Side-chain changes in a minibinder against the ATP synthase epsilon chain

The starting design was an 85-residue minibinder of helices and strands that could not be placed reliably on its target, the ATP synthase epsilon chain of Candidatus Beckwithbacteria. Every structure and outcome here came from computation, not from experiment.

Target sequence: MAAKRLNLNILTQEEHVLSDEVDLVLAPASQGQIGILPGHASLLTQLSAGELFILKGPKMEVFAVSGGFLDIHRDQLTVMADSATRADDLSLAAAEAAKKRAEETLKQNLSDREFSLAEADLRKAVLELKVAKKRRKVYTG

Starting binder: SSLEEQIKKFAQWVVDNEEIRELFEKEGPIFTYNLGKNKVSVTITFNGKKLHREADVDEDIKDEKLIEILKELFLKVLELVKEEE

In silico complex, binder last:
Amino acid sequence: MAAKRLNLNILTQEEHVLSDEVDLVLAPASQGQIGILPGHASLLTQLSAGELFILKGPKMEVFAVSGGFLDIHRDQLTVMADSATRADDLSLAAAEAAKKRAEETLKQNLSDREFSLAEADLRKAVLELKVAKKRRKVYTG
Amino acid sequence: SSLEEQIKKFAQWVVDNEEIRELFEKEGPIFTYNLGKNKVSVTITFNGKKLHREADVDEDIKDEKLIEILKELFLKVLELVKEEE
């Protein structure tokens, strides 16, 4: 018999990043890393920036999330993140380039909106670079 | 990293232990952990009750100790559920 699973949805403002049935999620919550299994009581909490770990059968997947909110209710787990990127899709070179581009943009005379967008791009790039560096080490070993 | 390796081992342990997976079918626990300097703490909330453990630990074995404590607390929850049935 199949074990009960969580129905996970990872969303950002712009897209539906992932929809899947999973066995376990570890998320960077504001009070510490929180572990969520099927049958979890209802909870709404704030996410910190960090790594979100997902177990699906024998596989573990990692997402870089930049903060947001997590809601769990009746095995429906929704992560509403400011940004969310699958760690396997990260490139060290691409993350470094994105960081450099955001830093150059911030040196310009920017409107308030342009400044906010560039700051968000920088925070995303910095997180992705950090995660890409950690993942590179793990996969090559 | 060592933490990622330990998380994989913990996740596999949950998958391999049908009683642990099924324990939470109706109302699963909330668990949180914090990795402080030379300290590991874990809290599991289950059915309105809290189980808490912390340990002073060298930094180089902190991740392994975390998983050890998680397993111990999950087994304790299983024990408590069986006593209530």

Each mutant was built on and compared with the best design so far, called the template. Residues belong to the binder unless assigned to the target.

1. The first mutant had leucine in place of Lys8, in the first helix, and alanine in place of Tyr33, in the first strand. Neither original had dependable contacts. The pair was predicted to weaken binding, and no reliable pose emerged to explain why.

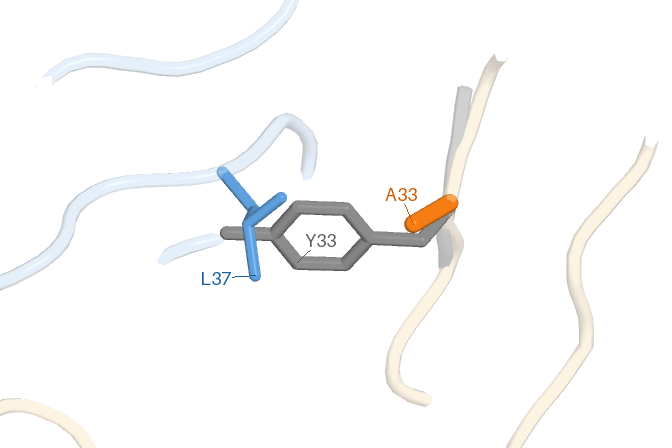
Alanine (orange) in place of Tyr33 (gray) near target Leu37 (blue), with the old binder laid onto the new pose. Here and below, any dashes link polar atoms that lie close in one sampled model; the description keeps to bonds found in a majority of the models.

2. Proline went in place of loop residue Gly28, and phenylalanine in place of Tyr33. Predicted binding weakened. Proline restricts the backbone and phenylalanine lacks tyrosine's hydroxyl, but with placement still uncertain, neither could be blamed.

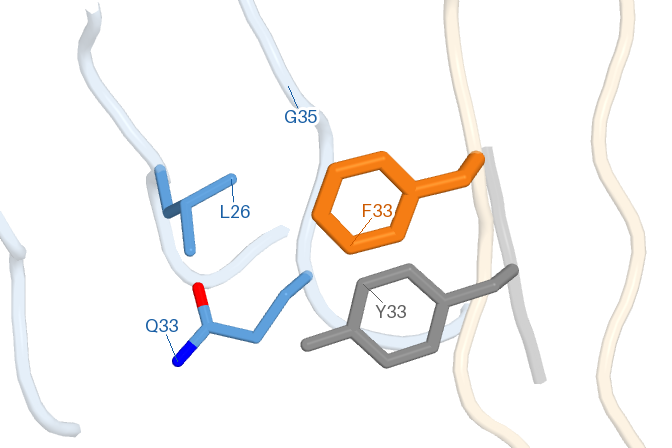
Phenylalanine in place of Tyr33, with target Leu26, Gln33 and Gly35.

3. Glutamate in place of Lys8 accompanied leucine in place of Phe24, in the second helix. The charge reversal and ring removal together were predicted to weaken binding, again without a trustworthy pose to interpret.

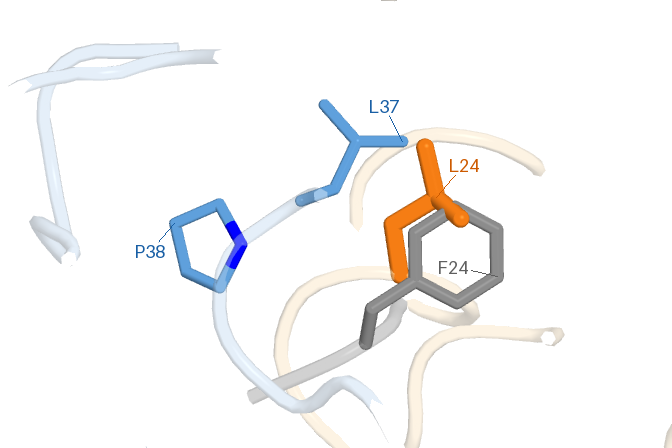
Leucine in place of Phe24, with target Leu37 and Pro38.

4. Leucine went in place of Val14, in the first helix, and valine in place of Thr32, in the first strand. These changes were predicted to strengthen binding greatly, and the mutant became the template. In a now definite pose, Val32 rested against target Gln31, Gly32 and Ile34, while Leu14 grazed target Leu37. Exchanging threonine's hydroxyl for a methyl probably suited the nonpolar isoleucine, although neither change was tested alone.

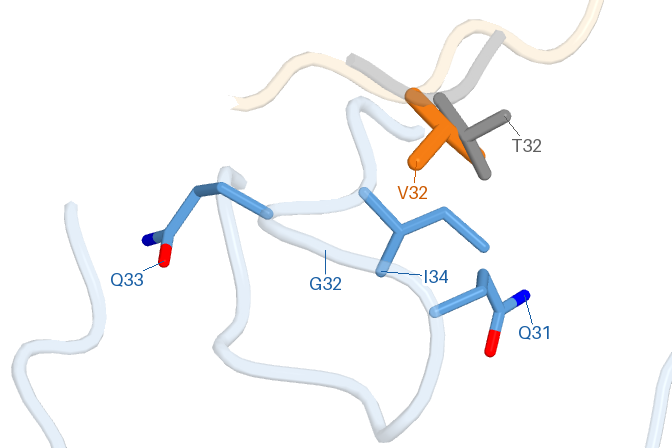
Valine in place of Thr32, with target Gln31 through Ile34.

5. Asparagine went in place of both Phe24, which touched target Leu37, and Tyr33, which lay against target Gln33 and paired with its backbone. Predicted binding weakened sharply. The binder shifted, and Asn24 hydrogen-bonded to the backbone of target Leu37 and Pro38, but Asn33 lost the pairing. The new bonds apparently could not replace two aromatic rings.

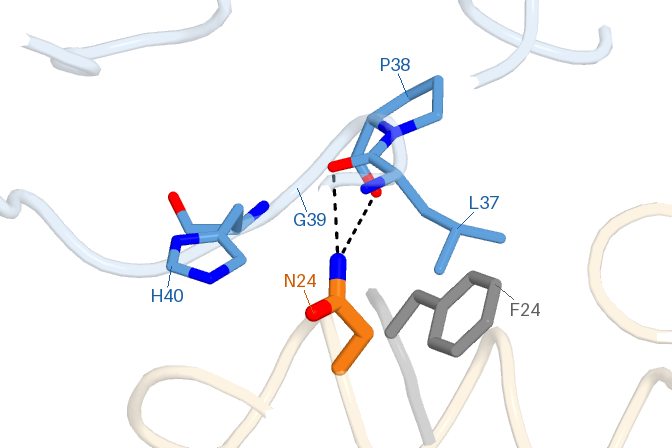
Asparagine in place of Phe24, with target Leu37 through His40 and the old binder laid onto the new pose.

6. This mutant carried glutamine in place of Tyr33 and histidine in place of Phe31, a strand residue that touched target Leu24 and Leu26 and paired with target Gly35. It was predicted to bind far more weakly and had no dependable pose, suggesting that the strand needed its more hydrophobic rings.

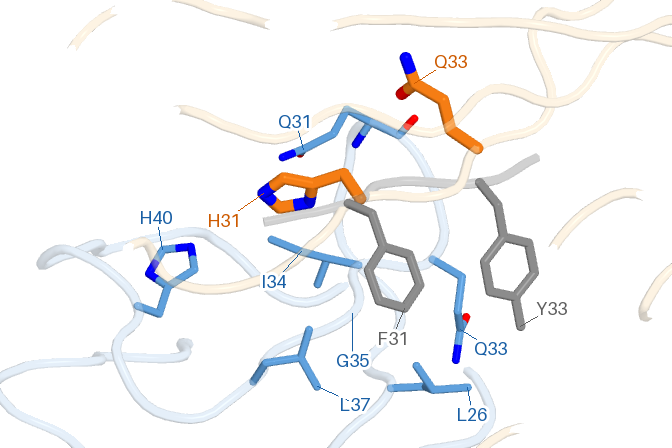
Histidine in place of Phe31 and glutamine in place of Tyr33, laid onto the earlier pose near target Leu26, Gln33 and Gly35.

7. Lysine in place of Glu22, a second-helix residue without steady contacts, came with alanine in place of Val32, which lay against target Ile34. The pair was predicted to weaken binding. Ala32 only brushed target Gln33 and Ile34, and Ile30 also lost that isoleucine, so alanine was probably too small.

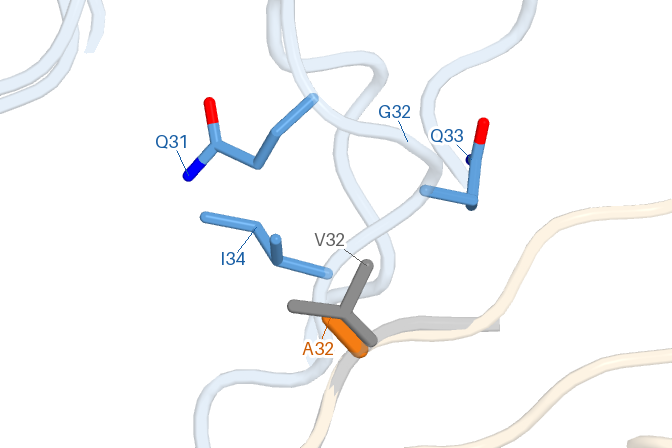
Alanine in place of Val32, with target Gln31 through Ile34.

8. Proline went in place of both Glu4 and Glu27. In the first helix, Glu4 formed a salt bridge with target Arg135 and touched target Phe53 and Met60, near the like charge of target Glu51; loop residue Glu27 grazed target Gly39. Predicted binding fell steeply. Pro27 still grazed the glycine, but Pro4 lost the bridge and most of the packing, a plausible cause.

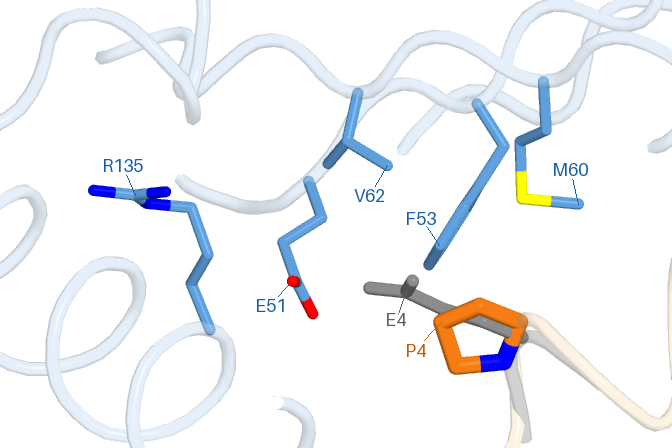
Proline in place of Glu4, with target Phe53, Met60 and Arg135.

9. Tryptophan went in place of Lys8, which touched target Met60, and glutamine in place of Phe31, which touched target Leu24 and Leu26. The changes were predicted to weaken binding greatly. Trp8 kept its contact and Gln31 its backbone pairing, but the pose shifted. Losing the leucine contacts and the Glu4 salt bridge probably contributed.

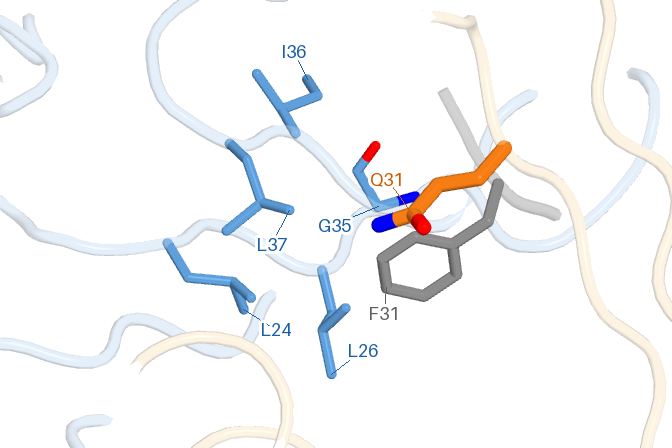
Glutamine in place of Phe31, with target Leu24, Leu26 and Gly35.

10. Isoleucine in place of Lys8, beside target Met60, joined arginine in place of Val32, beside target Gln31, Gly32 and Ile34. Much weaker binding was predicted. Ile8 retained its contact, but Arg32 lost target Gly32 and Ile7 lost target Leu55. A long, charged side chain may have fitted valine's site poorly.

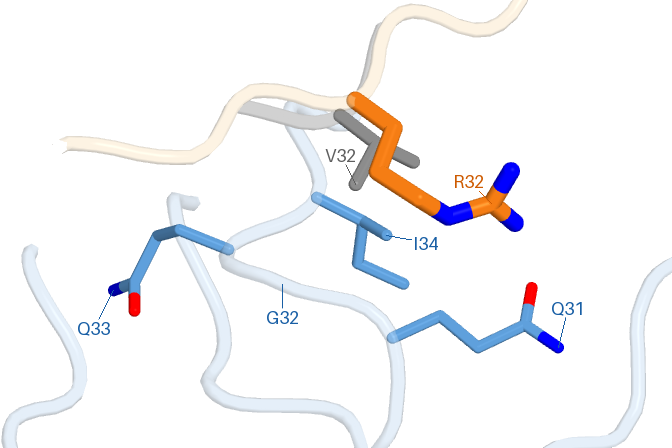
Arginine in place of Val32, with target Gln31 through Ile34.

11. Proline in place of the salt-bridging Glu4 was paired with glutamate in place of Asn34, a strand residue hydrogen-bonded to the backbone of target Gln31. Predicted binding weakened severely, and the pose became uncertain. Both polar links may have failed, since proline has no charge and glutamate's side chain ordinarily cannot donate a hydrogen bond.

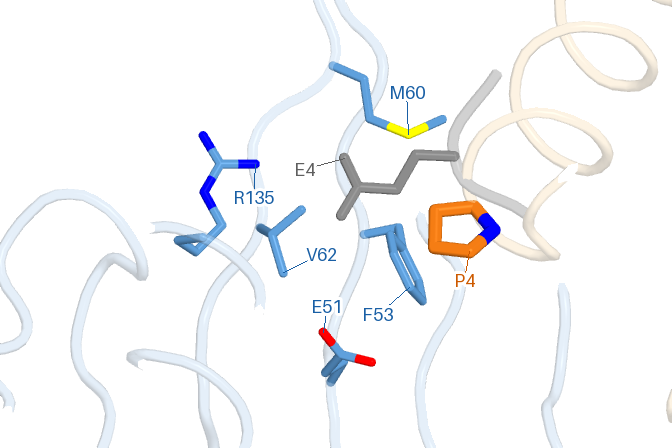
Proline in place of Glu4, with target Glu51, Phe53 and Arg135.

12. Arginine went in place of Glu25, which touched target Met1 from the second helix, and tyrosine in place of Ile30, which met target Ile34 and His40 from the strand. This was predicted to weaken binding greatly. No reliable pose remained, so crowding by the ring was only a possibility.

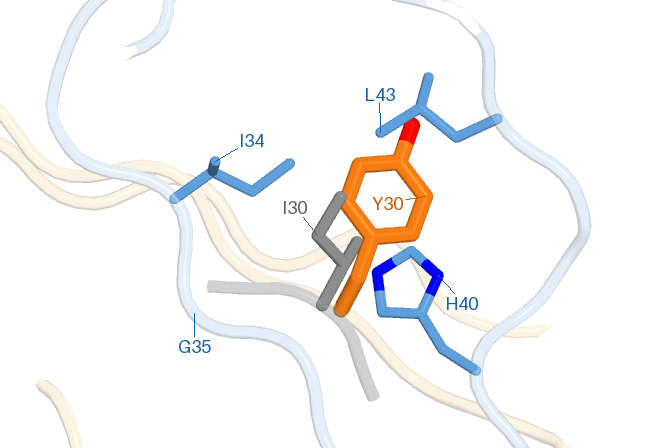
Tyrosine in place of Ile30, with target Ile34, His40 and Leu43.

13. Methionine in place of Glu4, the partner of target Arg135, came with aspartate in place of Glu25, beside target Met1. Computed binding was far weaker. Asp25 grazed target Lys4, and Met4 skimmed target Phe53, Met60 and Val62, apparently a poor exchange for the salt bridge.

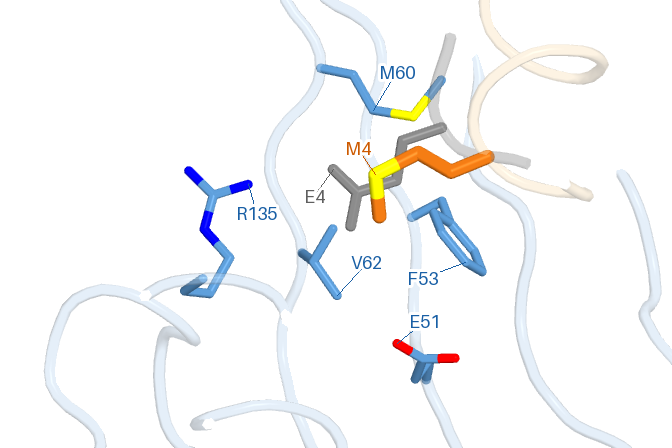
Methionine in place of Glu4, with target Phe53, Met60, Val62 and Arg135.

14. Valine went in place of Glu22, which lacked a steady partner, and asparagine in place of Tyr33, which paired with target Gln33. The mutant was predicted to bind much more weakly and could not be placed reliably. This again suggested that the tyrosine ring supported the strand pairing.

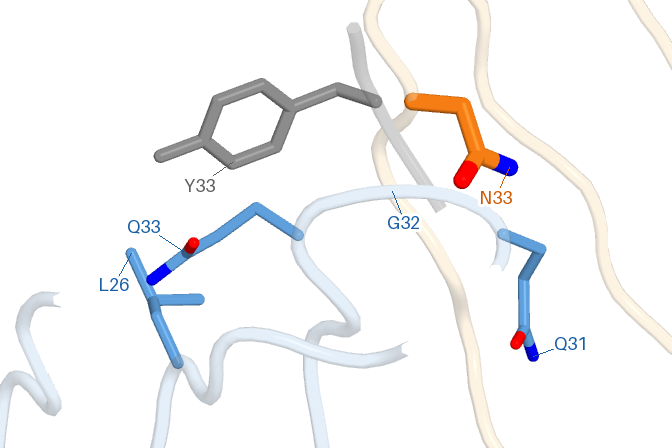
Asparagine in place of Tyr33, laid onto the earlier pose near target Leu26 and Gln33.

15. Phenylalanine in place of Glu4, which bridged to target Arg135, accompanied leucine in place of the unengaged Glu22. Predicted binding dropped sharply. Phe4 packed against target Phe53, Met60 and Val62, and Leu22 brushed target Met1, while Ile7 lost target Leu55. Hydrophobic contact seemed no substitute for the negative charge.

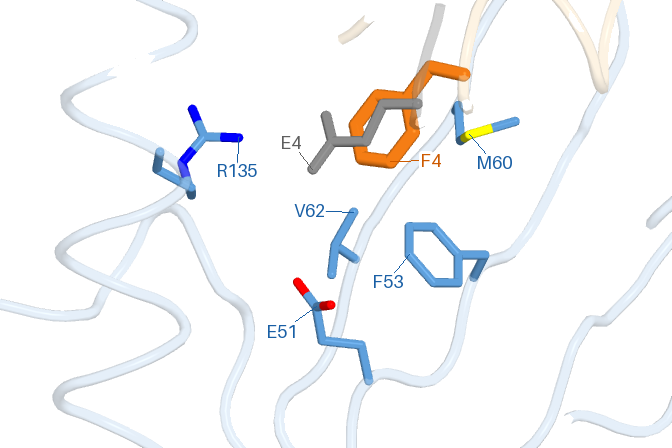
Phenylalanine in place of Glu4, with target Phe53, Met60, Val62 and Arg135.

16. Tyrosine went in place of Phe24, which touched target Leu37, and valine in place of Pro29, a strand residue grazing target Leu37 and His40. The pair was predicted to strengthen binding and was carried into the template. Tyr24 hydrogen-bonded to the backbone of target Gly35 and lay against target Leu37, Gly39 and His40, while Val29 paired with the backbone of target Ala41. The first helix also traded several contacts. Tyrosine's hydroxyl and valine's backbone NH, which proline lacks, could each have helped.

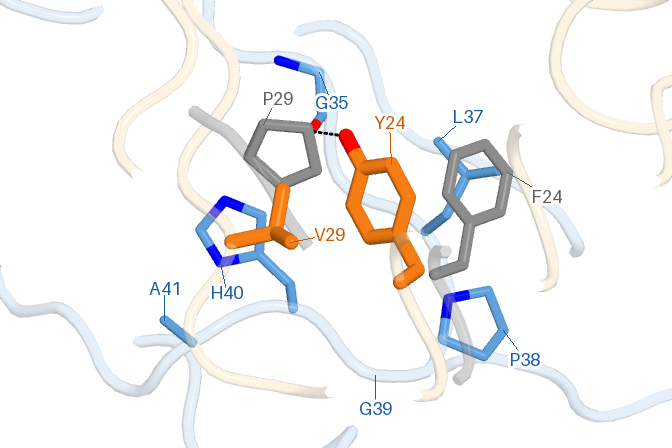
Tyrosine in place of Phe24 and valine in place of Pro29, with target Gly35, Leu37, His40 and Ala41 and the old binder laid onto the new pose.

17. Alanine went in place of Glu27, which grazed target Gly39, and leucine in place of Phe31, which paired with and rested on target Gly35. The changes were predicted to weaken binding greatly, leaving no dependable pose. Since histidine and glutamine had also fared badly at position 31, both ring shape and hydrophobicity probably mattered.

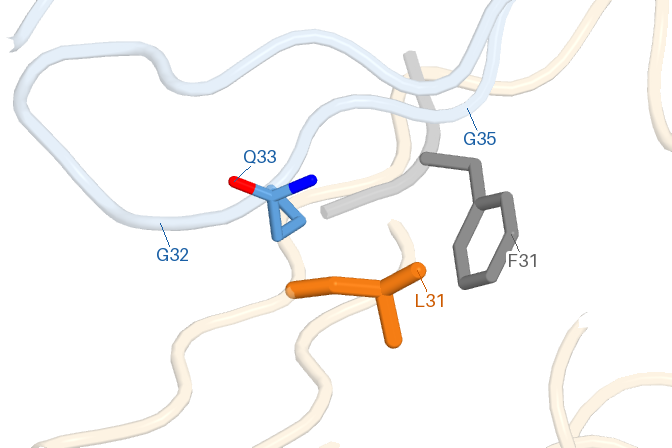
Leucine in place of Phe31, laid onto the earlier pose near target Gly32, Gln33 and Gly35.

18. Methionine in place of Phe10, a first-helix residue without steady contacts, joined tryptophan in place of Tyr24, which bonded to target Gly35. Far weaker binding was predicted. In a shifted pose, Met10 brushed target Leu24, and Trp24 kept only target Leu37. The larger ring apparently could not reproduce tyrosine's fit and hydrogen bond.

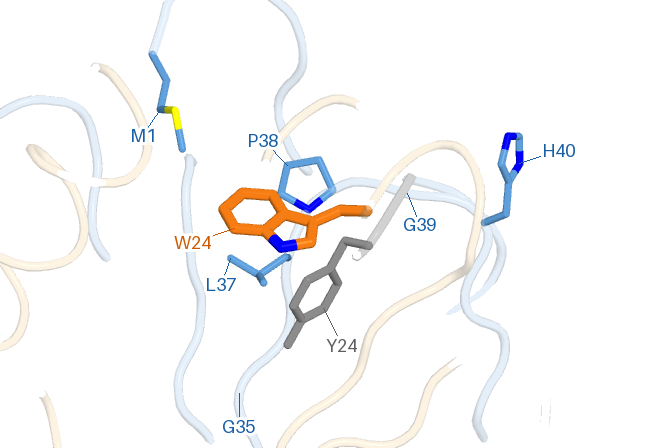
Tryptophan in place of Tyr24, with target Gly35, Leu37, Gly39 and His40.

19. Histidine went in place of Glu27, beside target Gly39, and leucine in place of Val29, which paired with target Ala41. Predicted binding was essentially unchanged, and the template was retained. His27 had no steady contact, while the Leu29 backbone bonded to target His40. Position 29 may have depended more on its backbone than on its side chain.

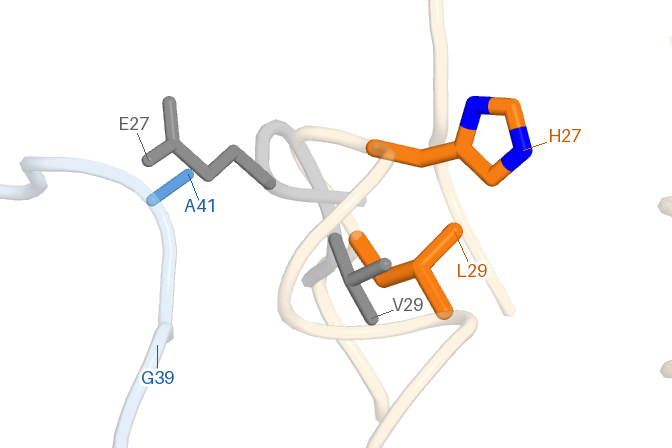
Leucine in place of Val29 and histidine in place of Glu27, with target Gly39 and Ala41.

The best design was mutant 16, carrying Leu14, Tyr24, Val29 and Val32. It was predicted to bind far more strongly than the starting design, through a confidently modelled interface.

Final binder: SSLEEQIKKFAQWLVDNEEIRELYEKEGVIFVYNLGKNKVSVTITFNGKKLHREADVDEDIKDEKLIEILKELFLKVLELVKEEE

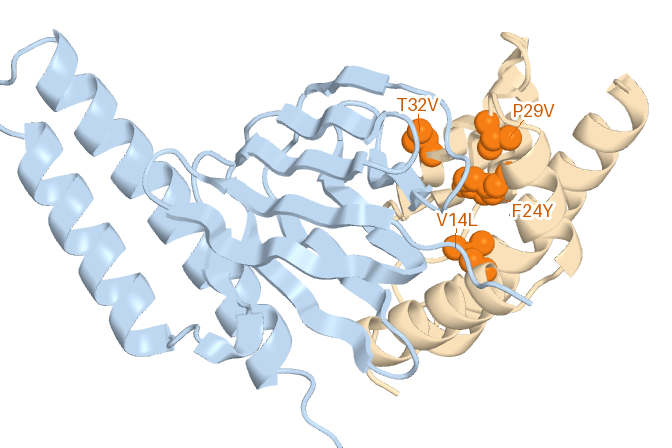
The final complex, with the target pale blue, the binder pale orange and the changed side chains as orange spheres.

Because changes came in pairs, the preferences of single positions remained inferences. The predictions favored a strand whose positions 29, 31 and 33 paired with the backbone of target Ala41, Gly35 and Gln33. That strand did best with valine or leucine at 29, isoleucine at 30, phenylalanine at 31, compact nonpolar valine at 32, tyrosine at 33 and hydrogen-bonding asparagine at 34. Tyr24 supplied a ring and a hydrogen bond to the adjoining target loop. On the first helix, Glu4 met target Arg135, while nonpolar Ile7, Ala11, Leu14 and Val15 covered target Leu24, Phe53 and Leu55. The predictions disfavored removing the charge at 4, replacing the rings at 31 or 33, putting alanine or arginine at 32, and introducing tryptophan at 24 or tyrosine at 30.